A minibinder against a Chitinophagaceae sigma-70 factor

A lone tryptophan marked the site, on a helical surface it shared with phenylalanines, a tyrosine and several charged side chains. The target was an RNA polymerase sigma-70 factor from Chitinophagaceae, possibly a single domain of it, and its partner was a 63-residue minibinder. Every structure and binding outcome here came from computation, and none was measured.

Target sequence: MPNKKPHKSIKDLQRQIAVYEDETAYKELFFILFNSLTRFATGIVQSKEVAEEIVSDVFMGIWTDRAKLNAIDDLQLYIFIAVKNNSIRKAKQLHKRTTISIDEIDVNMESIYQNPEQRLISAESVSRIETAINHLPQRARLIFKLAKEDNMRYKDIATLLNISVKTVDNQLAIALKKITTALGAPFRKKS

Starting binder: SSPHAPVAKILMLFMPMSSKSLGVPEEKLKEVERRANEIIDNGGGKTVLEVWEEIEAVVKEAA

This is the structural model for those sequences.
């Protein structure tokens, strides 16, 4: 399937925003990351409306401080960290809590596996994958979404969540095993 | 009140950016702004991208 228009890499967009104050690059960066960041923040604050405001505020700050963006080594990771920190702060206020564990971040995986246009997998197989994902511990599900949906490097997931790369590996292995086991069950019905 | 109130400020930042880029006449900017706010306020059931695409269409029409 042909690409309608290749998207610039986040590194390219970062340079265009910082060096040339490129407003088109800034808008593109926002729409590339908005859904992923909002889903992530929603998992922390448990309100889509609050999450959207947090993401919007972070992006307002990116534009305000755009001249300094080139000093940031990994902009995607930086933005995820900023959203995480603001989401945790807000959630503590809303829920009157002093701590929030990554085990409590409840992200939604449904958007990946319910798209009919990408259906190379039967409806039964999609249902089994969703069930397997819903039975994952929330930590494993969060790490799986960051790796799979957001294409985040294991090292960056470890940094974002303040855990070891070994923990990231272990949690992804747990998720993959459960998904693989769920998909393996349909083969008993083939003739 | 508005289902898109949380994102209104970022969308209203994008609107003048696009207006400048597309050469919208100065005298039309207030009407574009008014229509953009109306689209945001009436965007129930739409995604943020869909709301933005409607605003962008208004900007292009005014250009």
């Amino acid at each position: 399937m042909p690409n309608k228009k290749p998207h610039k890499s986040i590194k390219d967009l970062q340079r265009q925003i910082a060096v040339y104050e490129d407003e088109t690059a800034y808008k593109e960066l926002f729409f590339i990351l908005f859904n992923s960041l909002t889903r992530f923040a929603t998992g922390i604050v448990q309100s889509k409306e609050v999450a959207e405001e947090i993401v919007s505020d972070v992006f307002m700050g990116i534009w305000t401080d755009r001249a300094k963006l080139n000093a940031i080594d990994d902009l995607q990771l930086y933005i995820f960290i900023a959203v995480k920190n603001n989401s945790i702060r807000k959630a503590k206020q809303l829920h009157k809590r002093t701590t929030i564990s990554i085990d409590e971040i409840d992200v939604n995986m449904e958007s990946i596996y319910q798209n009919p246009e990408q259906r190379l997998i039967s409806a039964e197989s999609v249902s089994r994958i969703e069930t397997a994902i819903n039975h994952l511990p929330q930590r494993a599900r969060l790490i799986f979404k960051l790796a799979k949906e957001d294409n985040m490097r294991y090292k960056d997931i470890a940094t974002l969540l303040n855990i070891s790369v070994k923990t990231v590996d272990n949690q992804l292995a747990i998720a993959l095993k459960k998904i693989t086991t769920a998909l393996g069950a349909p083969f008993r019905k083939k003739s | 009140s508005s289902p898109h109130a949380p994102v209104a400020k970022i969308l209203m930042l994008f609107m003048p950016m696009s207006s400048k880029s597309l050469g919208v006449p100065e005298e039309k900017l207030k009407e574009v702004e008014r229509r953009a706010n109306e689209i945001i306020d009436n965007g129930g059931g739409k995604t943020v991208l869909e709301v933005w695409e409607e605003i962008e269409a208004v900007v292009k029409e005014a250009a």

In the starting model, the binder's first helix lay across the site, with Ile10 and Phe14 against target Tyr26 and Phe30, and Met17 against target Trp63. Its third helix covered target Phe31 and Phe34. Each step made one replacement in the best design so far, which we will call the reference.

The first step changed serine 18 to aspartate, and the variant looked like a far worse binder than the reference in the prediction. On the first helix, Ser18 had made a hydrogen bond to target Lys27. Aspartate might seem a natural partner for lysine, yet the binder could no longer be placed with confidence.

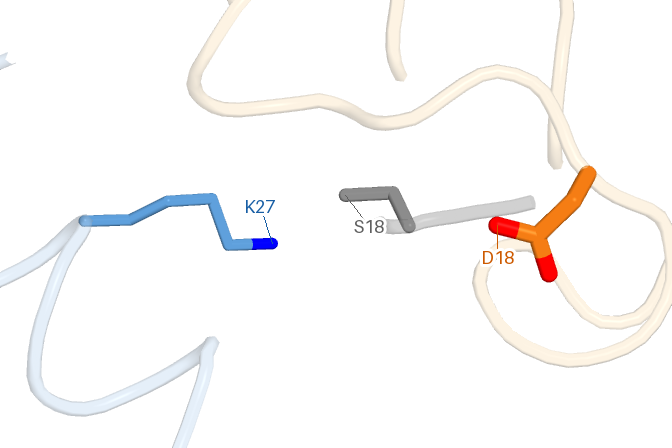
Serine 18 (gray) to aspartate (orange), laid onto the earlier pose, with target Lys27 in blue. These views use one predicted model apiece and draw its polar contacts as dashes; some don't hold up in repeat predictions, and the text doesn't count them.

The binder bearing methionine 15 to arginine was predicted to stick far worse than the reference. Met15, also on the first helix, had no steady target contact, and the variant had no reliable pose, so contacts did not explain the loss.

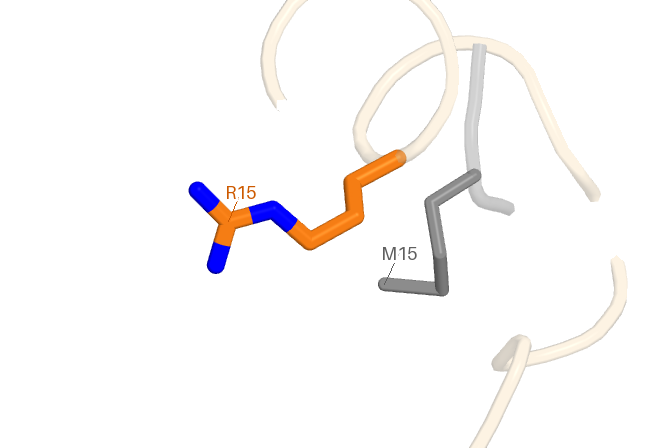
Methionine 15 to arginine, with no target residue close enough to draw.

Changing leucine 13 to glycine rendered the modelled binder far less sticky. Leu13 had rested against target Tyr26 and Met60, and without it the docking became uncertain. Glycine removes a hydrophobic side chain and makes a helix more flexible, and either effect could have mattered.

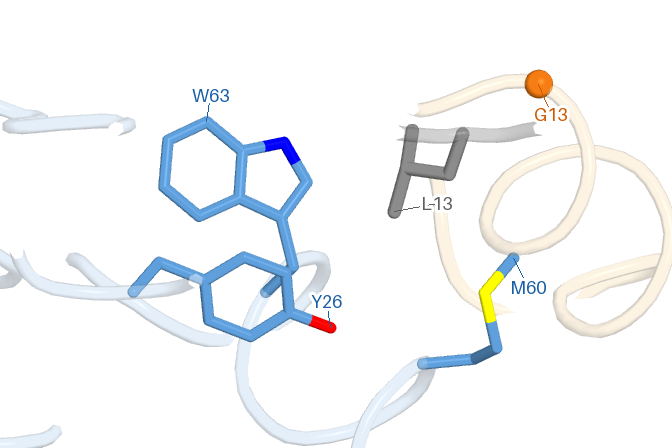
Leucine 13 to glycine, laid onto the earlier pose, with target Tyr26, Met60 and Trp63.

For valine 48 to tyrosine, the computed result was a large loss of binding relative to the reference. Val48, on the third helix, had leaned on target Phe34, whereas the variant found no convincing placement. The ring was probably too bulky for the space.

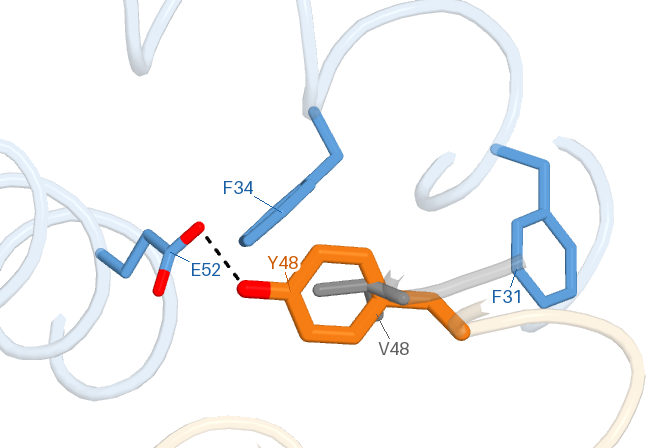
Valine 48 to tyrosine, with target Phe31, Phe34 and Glu52.

Applied to the reference, valine 7 to threonine strongly disfavored predicted binding. Val7, on the first helix, had met target Phe34 and Glu52, and threonine left the pose in doubt. The two side chains have nearly the same shape, which suggested that a hydroxyl was unwelcome beside the aromatic ring.

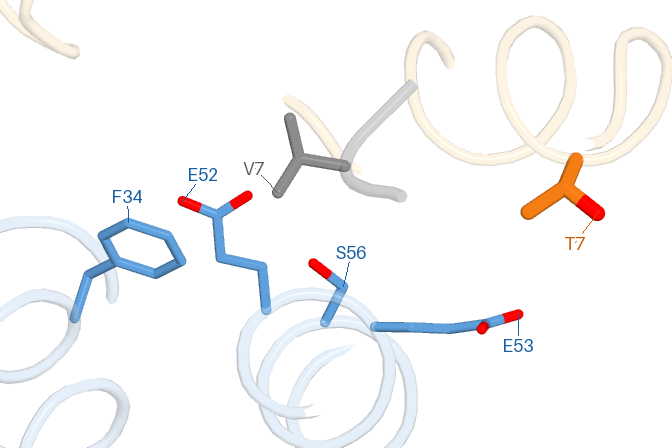
Valine 7 to threonine, laid onto the earlier pose, with target Phe34, Glu52, Glu53 and Ser56.

With serine 18 changed to leucine, the binder's hold was expected to loosen. The hydrogen bond to target Lys27 disappeared, and leucine, whose side chain cannot form one, made no lasting contact in exchange. That missing bond was a likely cause.

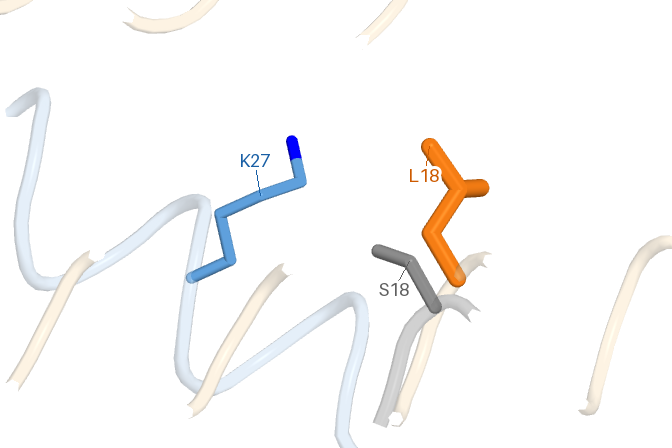
Serine 18 to leucine, with target Lys27.

The glycine 44 to glutamate variant looked like a better binder in the prediction, and it became the reference. Neither residue made steady contact with the target from this loop. An effect on loop shape or overall charge was possible, but the contacts offered no explanation.

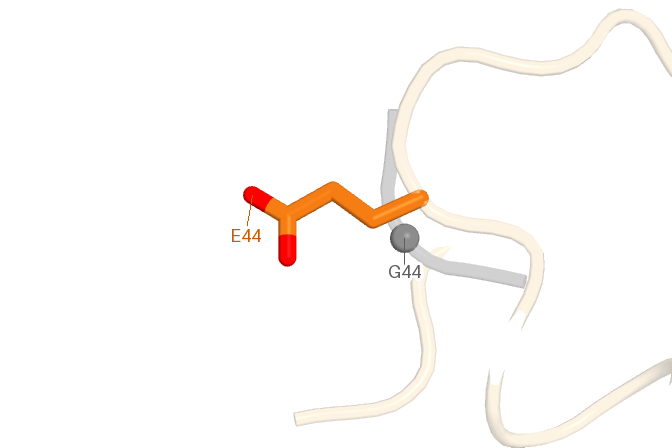
Glycine 44 to glutamate, with no target residue within drawing range.

The binder bearing leucine 49 to arginine was computed to stick far worse than this new reference. Leu49 had lain against target Phe31 from the third helix, and the variant gave no trustworthy pose. A long, charged side chain probably suited that hydrophobic contact poorly.

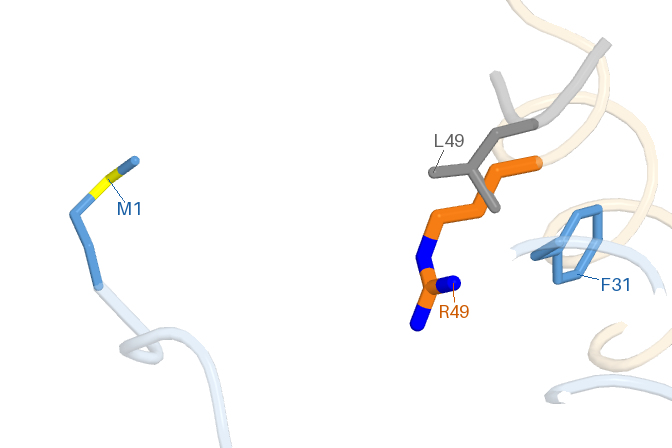
Leucine 49 to arginine, with target Met1 and Phe31.

Changing proline 16 to glutamate rendered the modelled binder far stickier, and the replacement was carried forward alongside Glu44. Position 16 had no stable target contact before or after. Proline lacks the backbone hydrogen that a helix uses for bonding, so removing it may have steadied the first helix between the contacting residues Phe14 and Met17. The added charge could also have contributed.

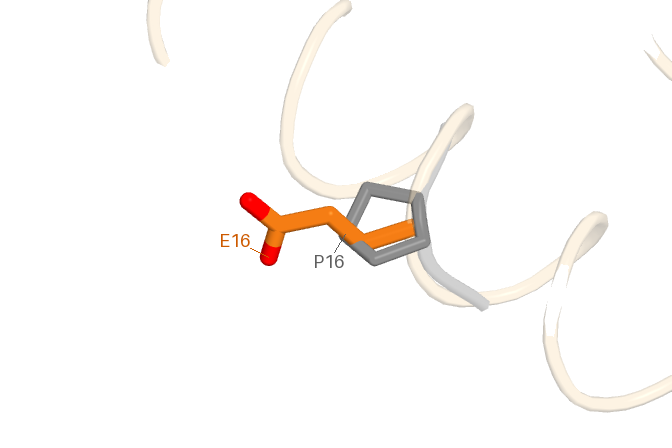
Proline 16 to glutamate, with no target residue near enough to show.

For serine 18 to tryptophan, the predicted result was a loss of binding relative to the reference. The large ring only grazed target Thr24, and the hydrogen bond to target Lys27 was gone. Together with aspartate and leucine, this pointed to a preference for a small, neutral, polar side chain.

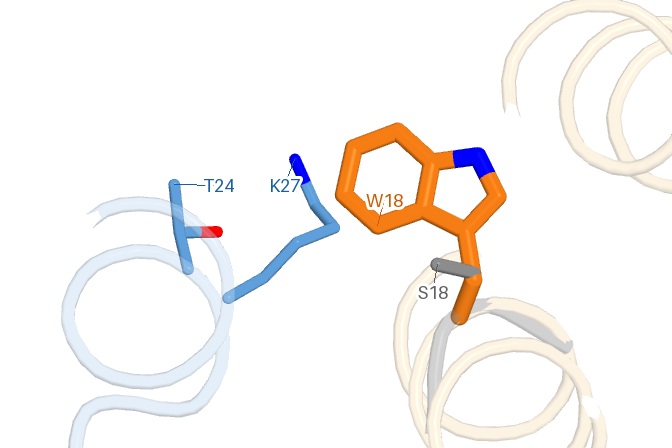
Serine 18 to tryptophan, with target Thr24 and Lys27.

Applied to the reference, leucine 49 to histidine was about neutral for computed binding and was not kept. Histidine lay against target Phe31, as leucine had. Its compact, mostly uncharged ring could plausibly meet an aromatic neighbor where arginine's charge and length were a burden.

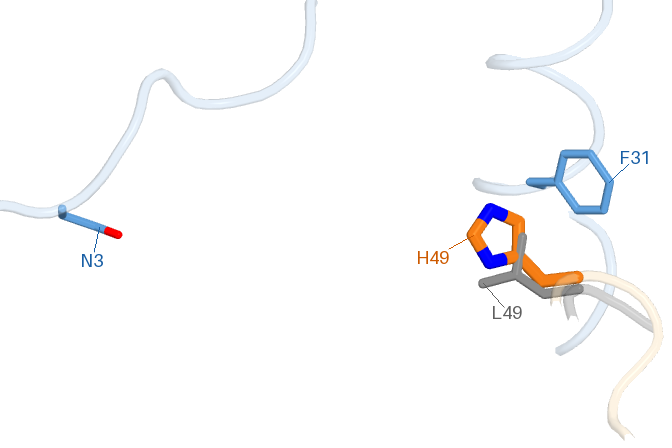
Leucine 49 to histidine, with target Asn3 and Phe31.

With isoleucine 10 changed to valine, the binder's hold was expected to stay about the same, and the reference stood. Ile10 had reached target Tyr26, Phe30, Ser56, Phe59 and Met60, and the shorter valine let go of Tyr26 and Phe59. Perhaps in compensation, binder Leu13 picked up target Tyr26 and Trp63, and the backbone of binder Pro6 formed a hydrogen bond to target Ser56.

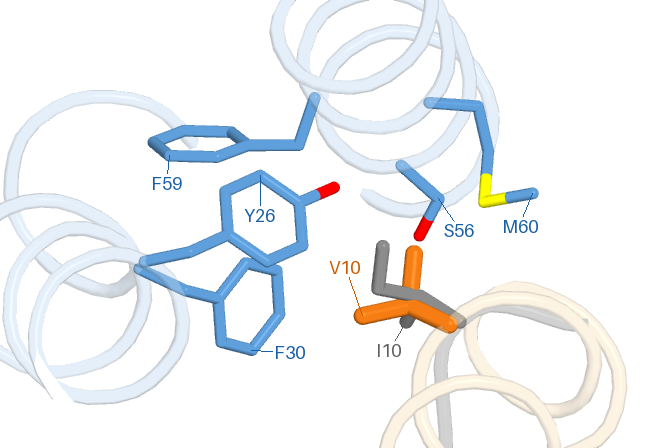
Isoleucine 10 to valine, with target Tyr26, Phe30, Ser56, Phe59 and Met60.

The proline 3 to asparagine variant looked like neither a better nor a worse binder in the prediction, and it was set aside. Both residues merely brushed target Glu52 from the loop before the first helix, so there was probably little at stake.

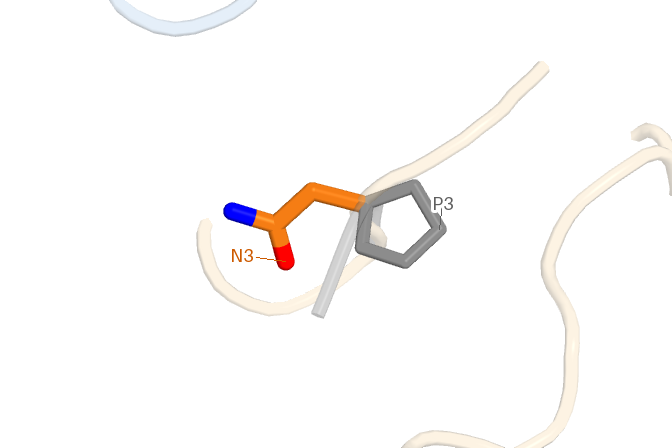
Proline 3 to asparagine, with no target residue close enough to draw.

The binder bearing glutamate 53 to alanine was predicted to stick about as well as the reference, which stayed unchanged. Neither side chain engaged the target steadily from this third-helix position, suggesting that its charge mattered little to the interface.

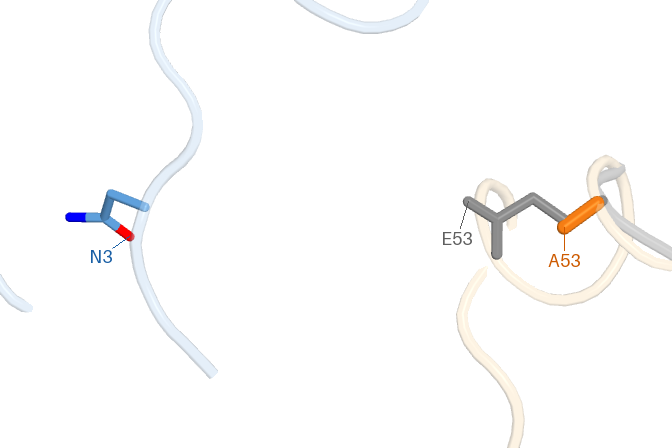
Binder glutamate 53 to alanine, with target Asn3.

Changing methionine 17 to asparagine rendered the modelled binder far less sticky. Met17 had nestled against target Glu23, Tyr26 and Trp63. Asparagine kept Glu23 and Trp63 but lost Tyr26, and although binder Leu13 gained contact with Trp63, binder Ser18 lost its bond to target Lys27. A short, polar amide seemed a poor substitute for methionine's hydrophobic reach.

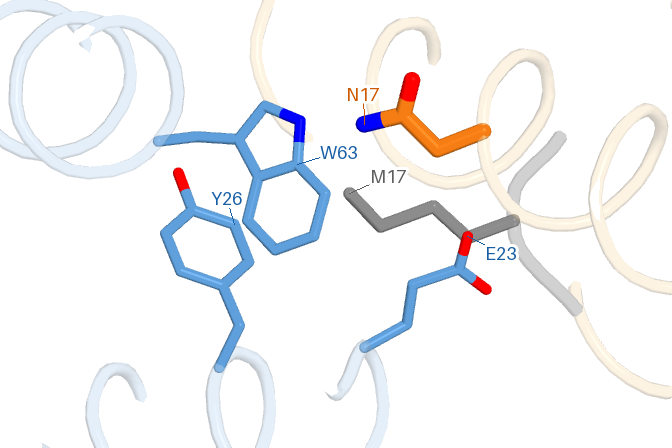
Methionine 17 to asparagine, with target Glu23, Tyr26 and Trp63.

For lysine 9 to phenylalanine, the computed result was a large loss of binding. Lys9, on the first helix, had formed a salt bridge with target Asp57 in the starting design, but in the reference it only skimmed target Met60. The variant could not be docked reliably, and so light a contact did not account for the loss.

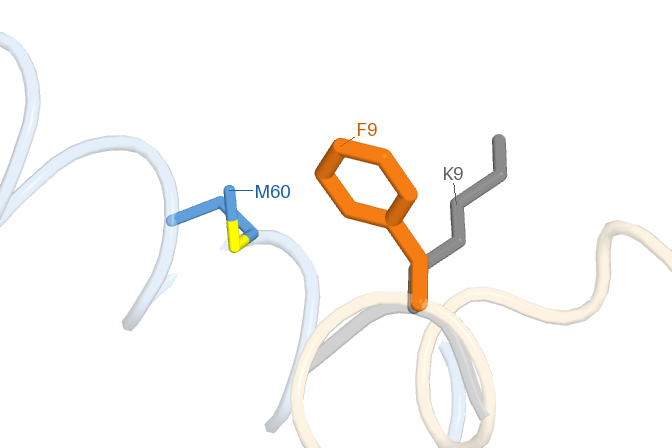
Lysine 9 to phenylalanine, with target Met60.

The best design overall carried glycine 44 to glutamate and proline 16 to glutamate, and it was predicted to bind far better than the start, with a confidently modelled interface.

Final binder: SSPHAPVAKILMLFMEMSSKSLGVPEEKLKEVERRANEIIDNGEGKTVLEVWEEIEAVVKEAA

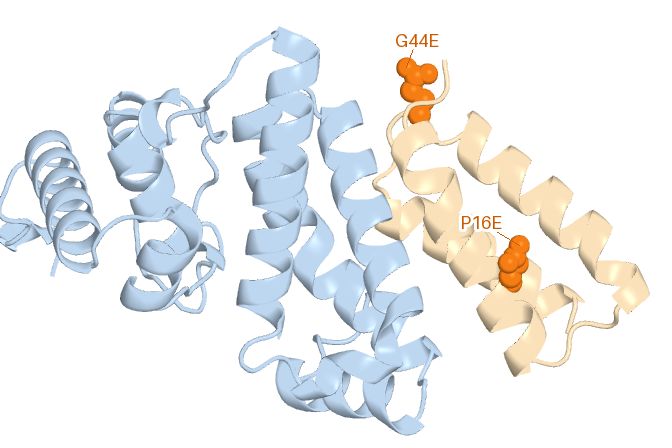
The final complex, with the target pale blue, the binder pale orange, and binder Glu16 and Glu44 as orange spheres.

What the predictions favored was a largely hydrophobic face against the target's aromatic residues. On the binder's first helix, that meant nonpolar Val7 and Leu13, isoleucine or valine at position 10, long Met17, and small, polar Ser18 for target Lys27. On the third helix, it meant compact Val48 and leucine or histidine at position 49. Binder Pro6, Phe14 and Trp52 also carried the interface, though they were never varied.

The predictions disfavored polarity at binder positions 7 and 17, glycine at 13, bulk at 18 and 48, aspartate at 18, arginine at 15 or 49, and phenylalanine at 9. They favored keeping the contact face intact, with glutamates away from it in place of a loop glycine and, above all, a proline within the first helix.